Mutational analysis of a nanobody against a mycobacterial WXG100 protein

A lone histidine stood beside a patch of methionine, aliphatic and tyrosine side chains on the helical surface of the target, a WXG100 family type VII secretion protein from Mycobacteroides. A nanobody directed at this site was altered stepwise, and each mutant was built on, and compared with, the best design so far, termed the current lead. All structures and changes in binding were predictions of a computational model, and none was observed experimentally.

Target sequence: MIGTMTEIQWDMEAMRQTASILEGRADALRTKGASESGIATLVVTDITALAGRWRGPMADEITKHAEKISQAGSVSAETLDKLVAVYRSTADECDATEQQNGGFFV

Starting nanobody sequence: EVQLQASGGGLVQAGGSLRLSCAASRSISSLLRMGWYRQAPGKQRELVASILLFGFTNYPDSVKGRFAISRDNAENTVYLQMNSLKPEDTAVYYCNTQDFGGREFWGQGTQVTVSS

Residues were numbered sequentially along each chain, without an antibody scheme. In the starting complex, the nanobody's CDR2 lay against that histidine, target H65, and the neighbouring hydrophobic patch. CDR1 and CDR3 met the target around A85, while framework residues reached target E93, Q100 and N101. All mutations were made in the nanobody.

The first mutant carried F56I in CDR2, where the phenylalanine had rested against target M15, M58, E61, I62, H65, V86, Y87 and T90. It was favored by the calculation and became the current lead. The isoleucine retained only M58, H65, Y87 and T90, which suggested that fit in this pocket mattered more than breadth of contact.

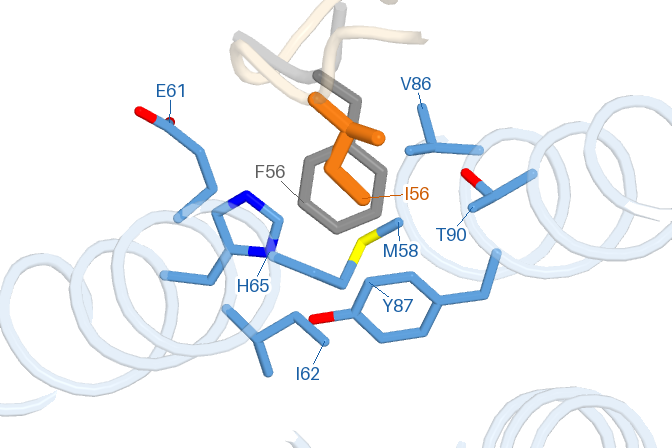
F56I, with the old side chain in gray, the new one in orange, and target residues including M58, H65, Y87 and T90 in blue. In every panel, a dashed line is a polar contact in that particular model; the description keeps to bonds found in a majority of the models.

F54Y added a hydroxyl to a CDR2 residue that touched target H65, K82, L83 and V86 and made a backbone hydrogen bond with H65. Predicted affinity was higher, and the mutation was carried forward. The tyrosine kept all of these except V86 and formed no new hydrogen bond, so the contacts did not explain the gain.

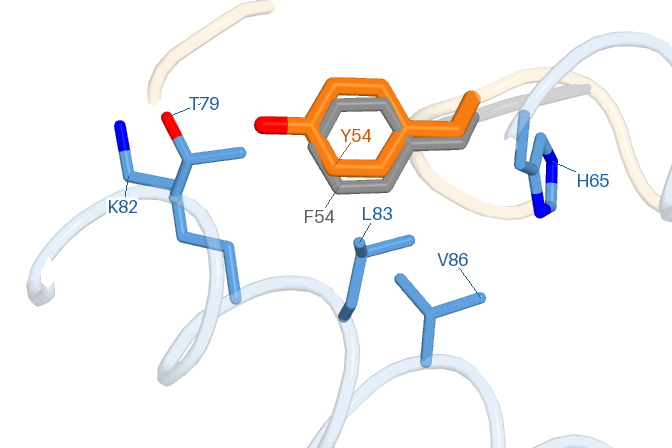
F54Y beside target H65, T79, K82, L83 and V86.

L52H replaced a CDR2 leucine that, in the current lead, lay on target V86 and S89. The result was a large predicted loss. The nanobody adopted a different pose, with the histidine against target T90, E93 and C94. In this background, the polar ring apparently did not sustain the arrangement that leucine had supported.

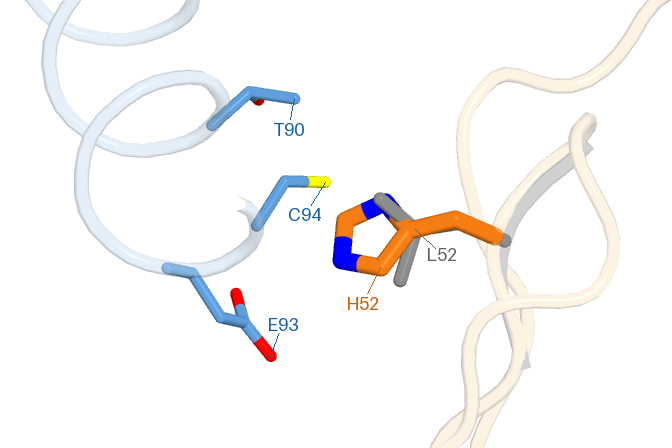
L52H near target T90, E93 and C94, with the old binder laid onto the new pose.

I56V removed one carbon from the isoleucine, then in contact with target H65, Y87 and T90. This mutant was strongly disfavored, and the model could not place it reliably on the target. Valine may have been too short to fill the pocket.

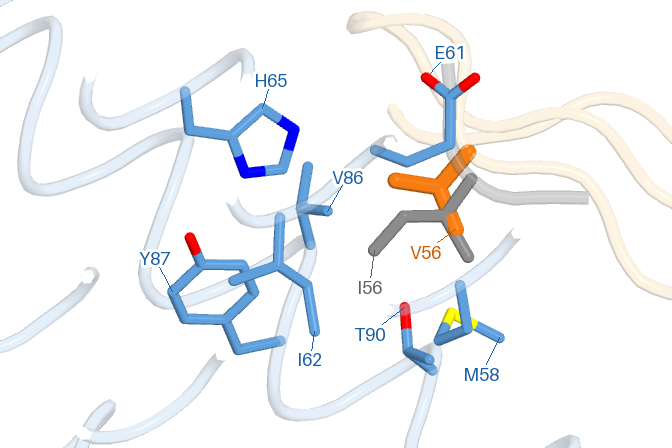
I56V among target residues including M58, H65, Y87 and T90.

The next mutant combined L52R with the reversions Y54F and I56F. Nanobody L52 had touched target V86 and S89, Y54 had touched H65, K82 and L83, and I56 had touched H65, Y87 and T90. The combination was far inferior by the score. Yet the arginine formed hydrogen bonds to target S89 and a salt bridge with E93, and both phenylalanines recovered their original contacts. Undoing two earlier gains probably contributed, and the arginine's own effect could not be separated.

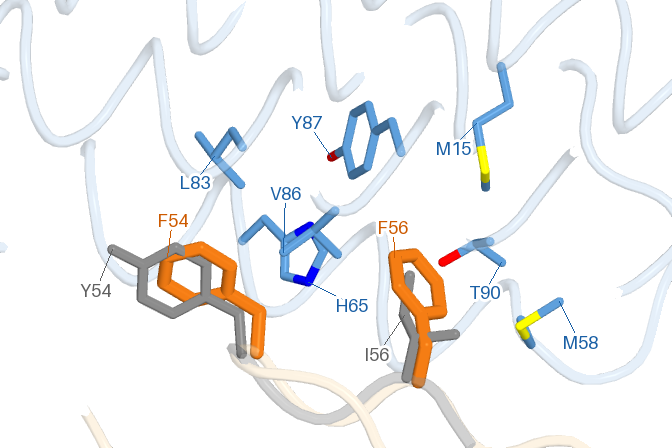
I56F and Y54F with target residues including M15, M58, H65, L83 and Y87.

G55S and T57W were introduced together in CDR2, where the glycine had only grazed target E61 and the threonine had scarcely reached target M58. Predicted affinity was much lower. The serine remained marginal to the interface, the tryptophan lay against target P57 and E61, and nanobody I56 picked up target V86. These added contacts did not account for the loss, which could have come from either mutation.

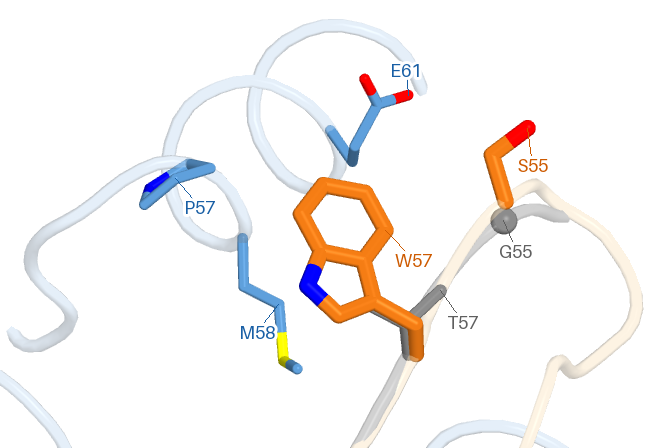
T57W and G55S beside target P57, M58 and E61.

R33K altered a CDR1 arginine that formed a salt bridge with target E93 in the current lead. The mutant was predicted to bind far more weakly, and no dependable pose emerged. Because lysine preserved the charge, the longer reach of arginine or its flat, hydrogen-bonding guanidinium group was probably what mattered.

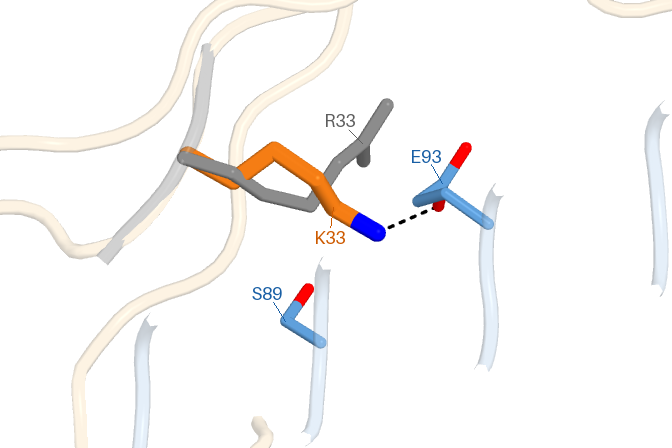
R33K near target S89 and E93.

N58F exchanged a CDR2 asparagine that was hydrogen-bonded to target T97 and to the backbone of E93. Predicted affinity was essentially unchanged, and the mutation was not retained. The ring settled against target M58, T90, E93 and C94, while nanobody L52 gained contact with T90. The new packing seemed roughly to offset the lost hydrogen bonds.

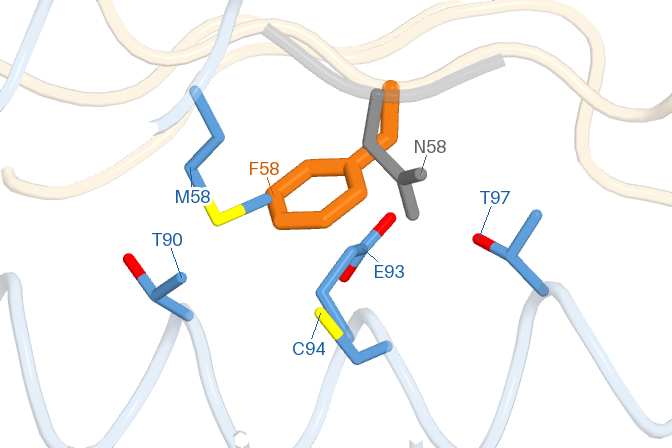
N58F with target M58, T90, E93, C94 and T97.

Another mutant carried L32F, L53W and N58D. Nanobody L32 in CDR1 had covered target A85 and V86, L53 in CDR2 had leaned on K82, and N58 had made its hydrogen bonds to E93 and T97. The calculation strongly disfavored this set and gave no trustworthy placement. The larger rings may have crowded the helix, or the aspartate may have been repelled by target E93, but no single cause was isolated.

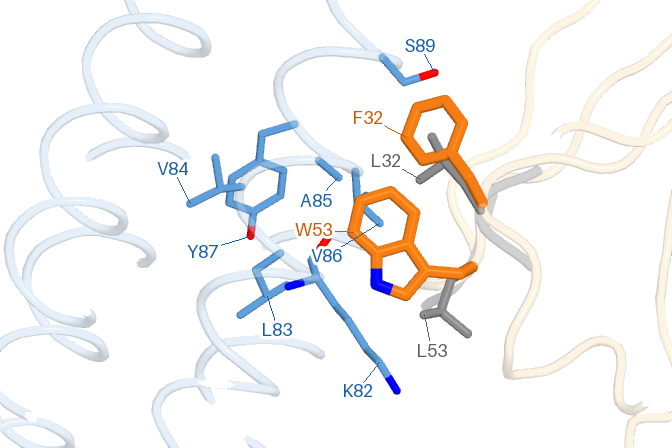
L32F and L53W, laid onto the earlier design's pose, near target residues including K82, A85 and V86.

G55S was then tested alone, at the glycine that just brushed target E61. It produced a large predicted loss and left the binding mode uncertain. So slight a contact offered no explanation, although serine may have disturbed the conformation of the loop. This mutation could therefore have sufficed to cause the earlier loss with T57W.

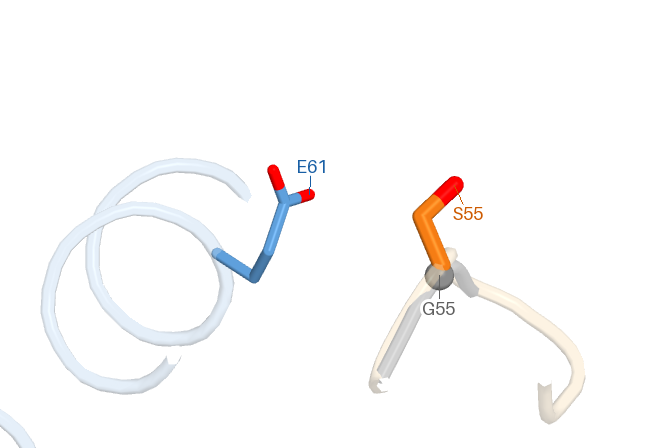
G55S beside target E61.

Y54M replaced the tyrosine that sat against target H65, K82 and L83 and made the backbone hydrogen bond with H65. The mutant was far inferior by the score, with no well-defined complex. Since both phenylalanine and tyrosine had been accommodated here, a flat, rigid ring probably gave support that flexible methionine could not.

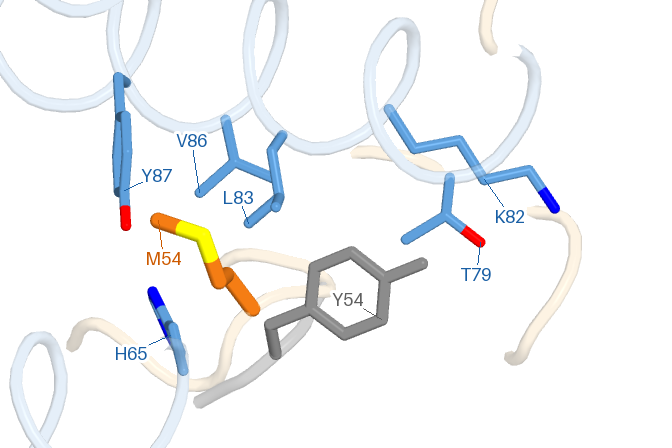
Y54M, laid onto the earlier design's pose, among target residues including H65, K82 and L83.

L52H and T57W were next paired, replacing the leucine on target V86 and S89 and the threonine at the fringe of target M58. This mutant was predicted to bind more tightly and became the current lead, adding both mutations to F54Y and F56I. The histidine kept the leucine's contacts and formed a hydrogen bond to S89, the tryptophan covered target P57 and M58, and nanobody L32 gained S89. As L52H alone had been strongly disfavored, the tryptophan plausibly steadied the pose in which histidine could reach S89. T57W was never tested alone, so the gain was assigned to the pair.

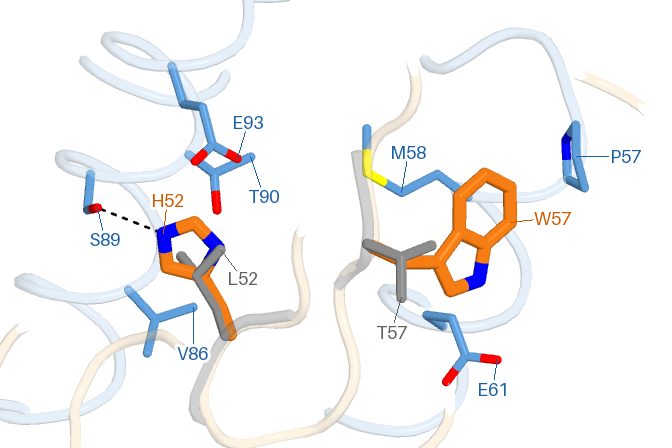
L52H and T57W with target residues including P57, M58, V86 and S89.

H52V removed that histidine, with its packing on target V86 and S89 and its hydrogen bond to S89. Predicted affinity fell sharply, and the model did not settle on a pose. A short, branched side chain could not supply the hydrogen bond and probably reached the helix less well than histidine or leucine.

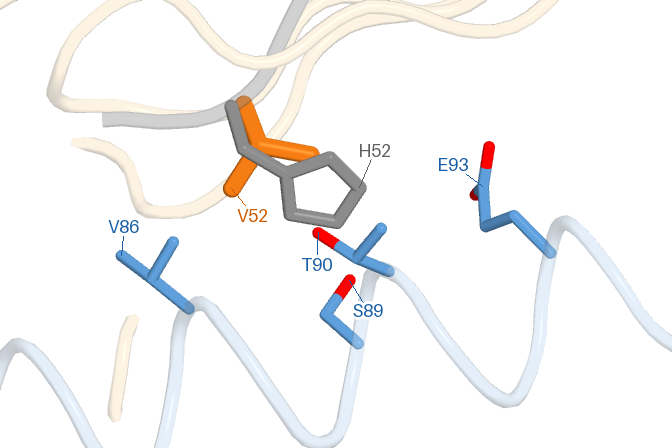
H52V near target V86, S89, T90 and E93.

Y54F, G55D and I56L changed three consecutive CDR2 residues. The tyrosine had contacted target H65, K82 and L83, the glycine had skirted E61, and the isoleucine had contacted M58, H65, Y87 and T90. The mutant was superior by the score, and all three mutations passed into the current lead. The leucine added target M15 and V86, the phenylalanine regained V86 while keeping the backbone bond with H65, and nanobody H52 gained T90. Better filling of the pocket by leucine may have outweighed both the loss of tyrosine and the placement of aspartate near the like charge of E61, although the contributions were not separated. The contacts did not show why aspartate was tolerated where serine had not been.

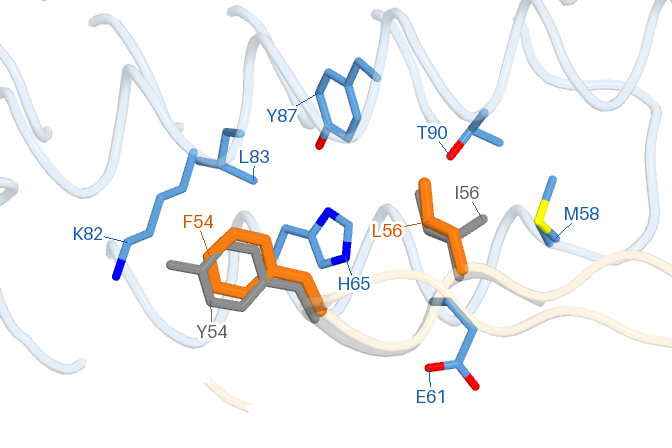
I56L and Y54F among target residues including M58, H65, K82, L83 and Y87.

F100V shortened the CDR3 residue that lay across target K82 and A85. A large predicted loss followed. The valine made no lasting contact with the target, and target V86 lost its contact with nanobody H52 while gaining one with L53. The reach of the phenylalanine was probably needed to secure this edge of the interface.

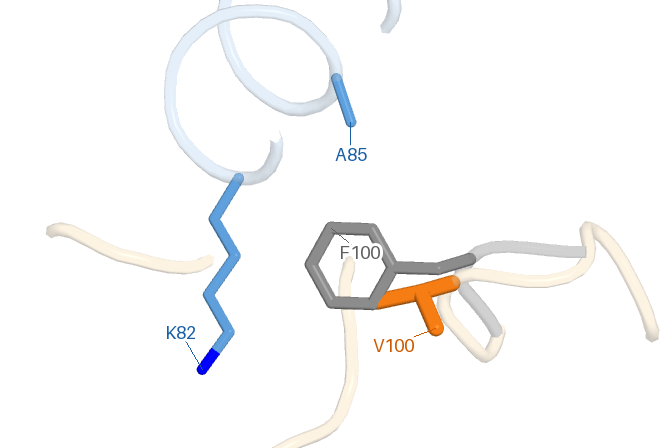
F100V beside target K82 and A85.

L56N and N58L were applied to the leucine enclosed by target M15, M58, H65, V86, Y87 and T90, and to the asparagine that then touched C94 and was hydrogen-bonded to T97. The pair was strongly disfavored by the calculation. Nanobody N56 formed a hydrogen bond to T90 but packed only against M58 and V86, while L58 touched E93 and C94 and lost the bond to T97. A polar amide in the hydrophobic pocket was the likelier cause, since a nonpolar residue at position 58 had earlier been neutral, but neither mutation was examined alone.

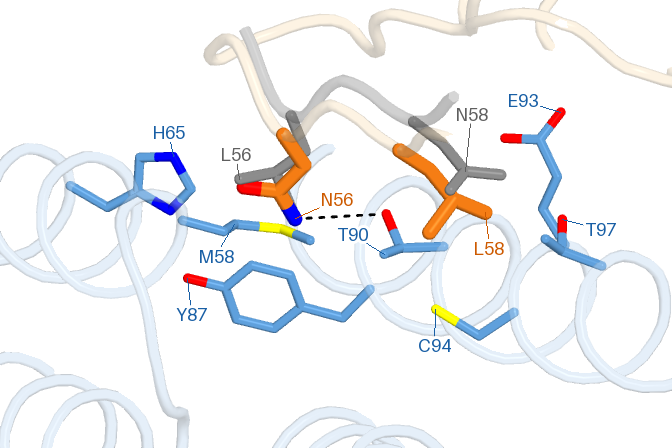
L56N and N58L with target residues including M58, T90, E93, C94 and T97.

The best design overall was thus the lead obtained with Y54F, G55D and I56L. It differed from the starting nanobody by L52H, G55D, F56L and T57W, position 54 having returned to phenylalanine. It was predicted to bind far more tightly than the start, and its interface was modelled with confidence.

Final nanobody sequence: EVQLQASGGGLVQAGGSLRLSCAASRSISSLLRMGWYRQAPGKQRELVASIHLFDLWNYPDSVKGRFAISRDNAENTVYLQMNSLKPEDTAVYYCNTQDFGGREFWGQGTQVTVSS

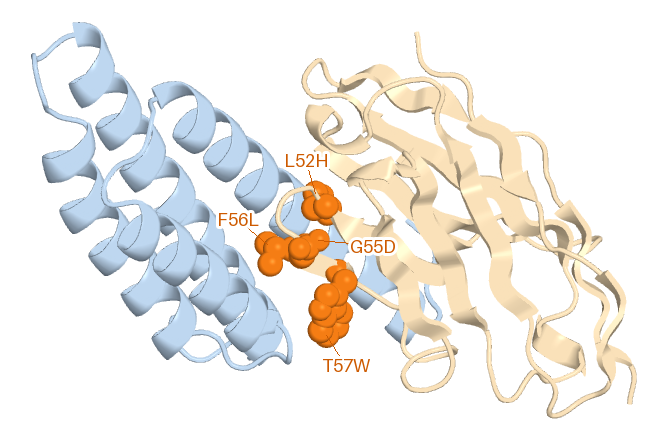
The whole final complex, with the target in pale blue, the nanobody in pale orange, and the side chains that differ from the start as orange spheres.

Taken together, the predictions favored a binder whose CDR2 carried the centre of the interface. Position 56 was best served by leucine or isoleucine in the pocket lined by target M58, H65, Y87 and T90, and position 54 by an aromatic ring against target H65, K82 and L83. Histidine at 52, hydrogen-bonded to target S89, was favored when accompanied by tryptophan at 57 over target P57 and M58. Around this core, the calculation preferred arginine at 33 for target E93 and phenylalanine at 100 for target K82 and A85, whereas position 58 accepted either asparagine's hydrogen bonding or phenylalanine's packing.

The predictions argued against shortening binder positions 52, 56 or 100 to valine, and against methionine at 54, lysine at 33 and serine at 55. Asparagine at 56, arginine at 52, aspartate at 58 and bulky rings at 32 and 53 appeared only in disfavored combinations, so the evidence against each was weaker. Additional contacts did not by themselves raise predicted affinity, which appeared to depend on how each side chain fitted the site together with its neighbours.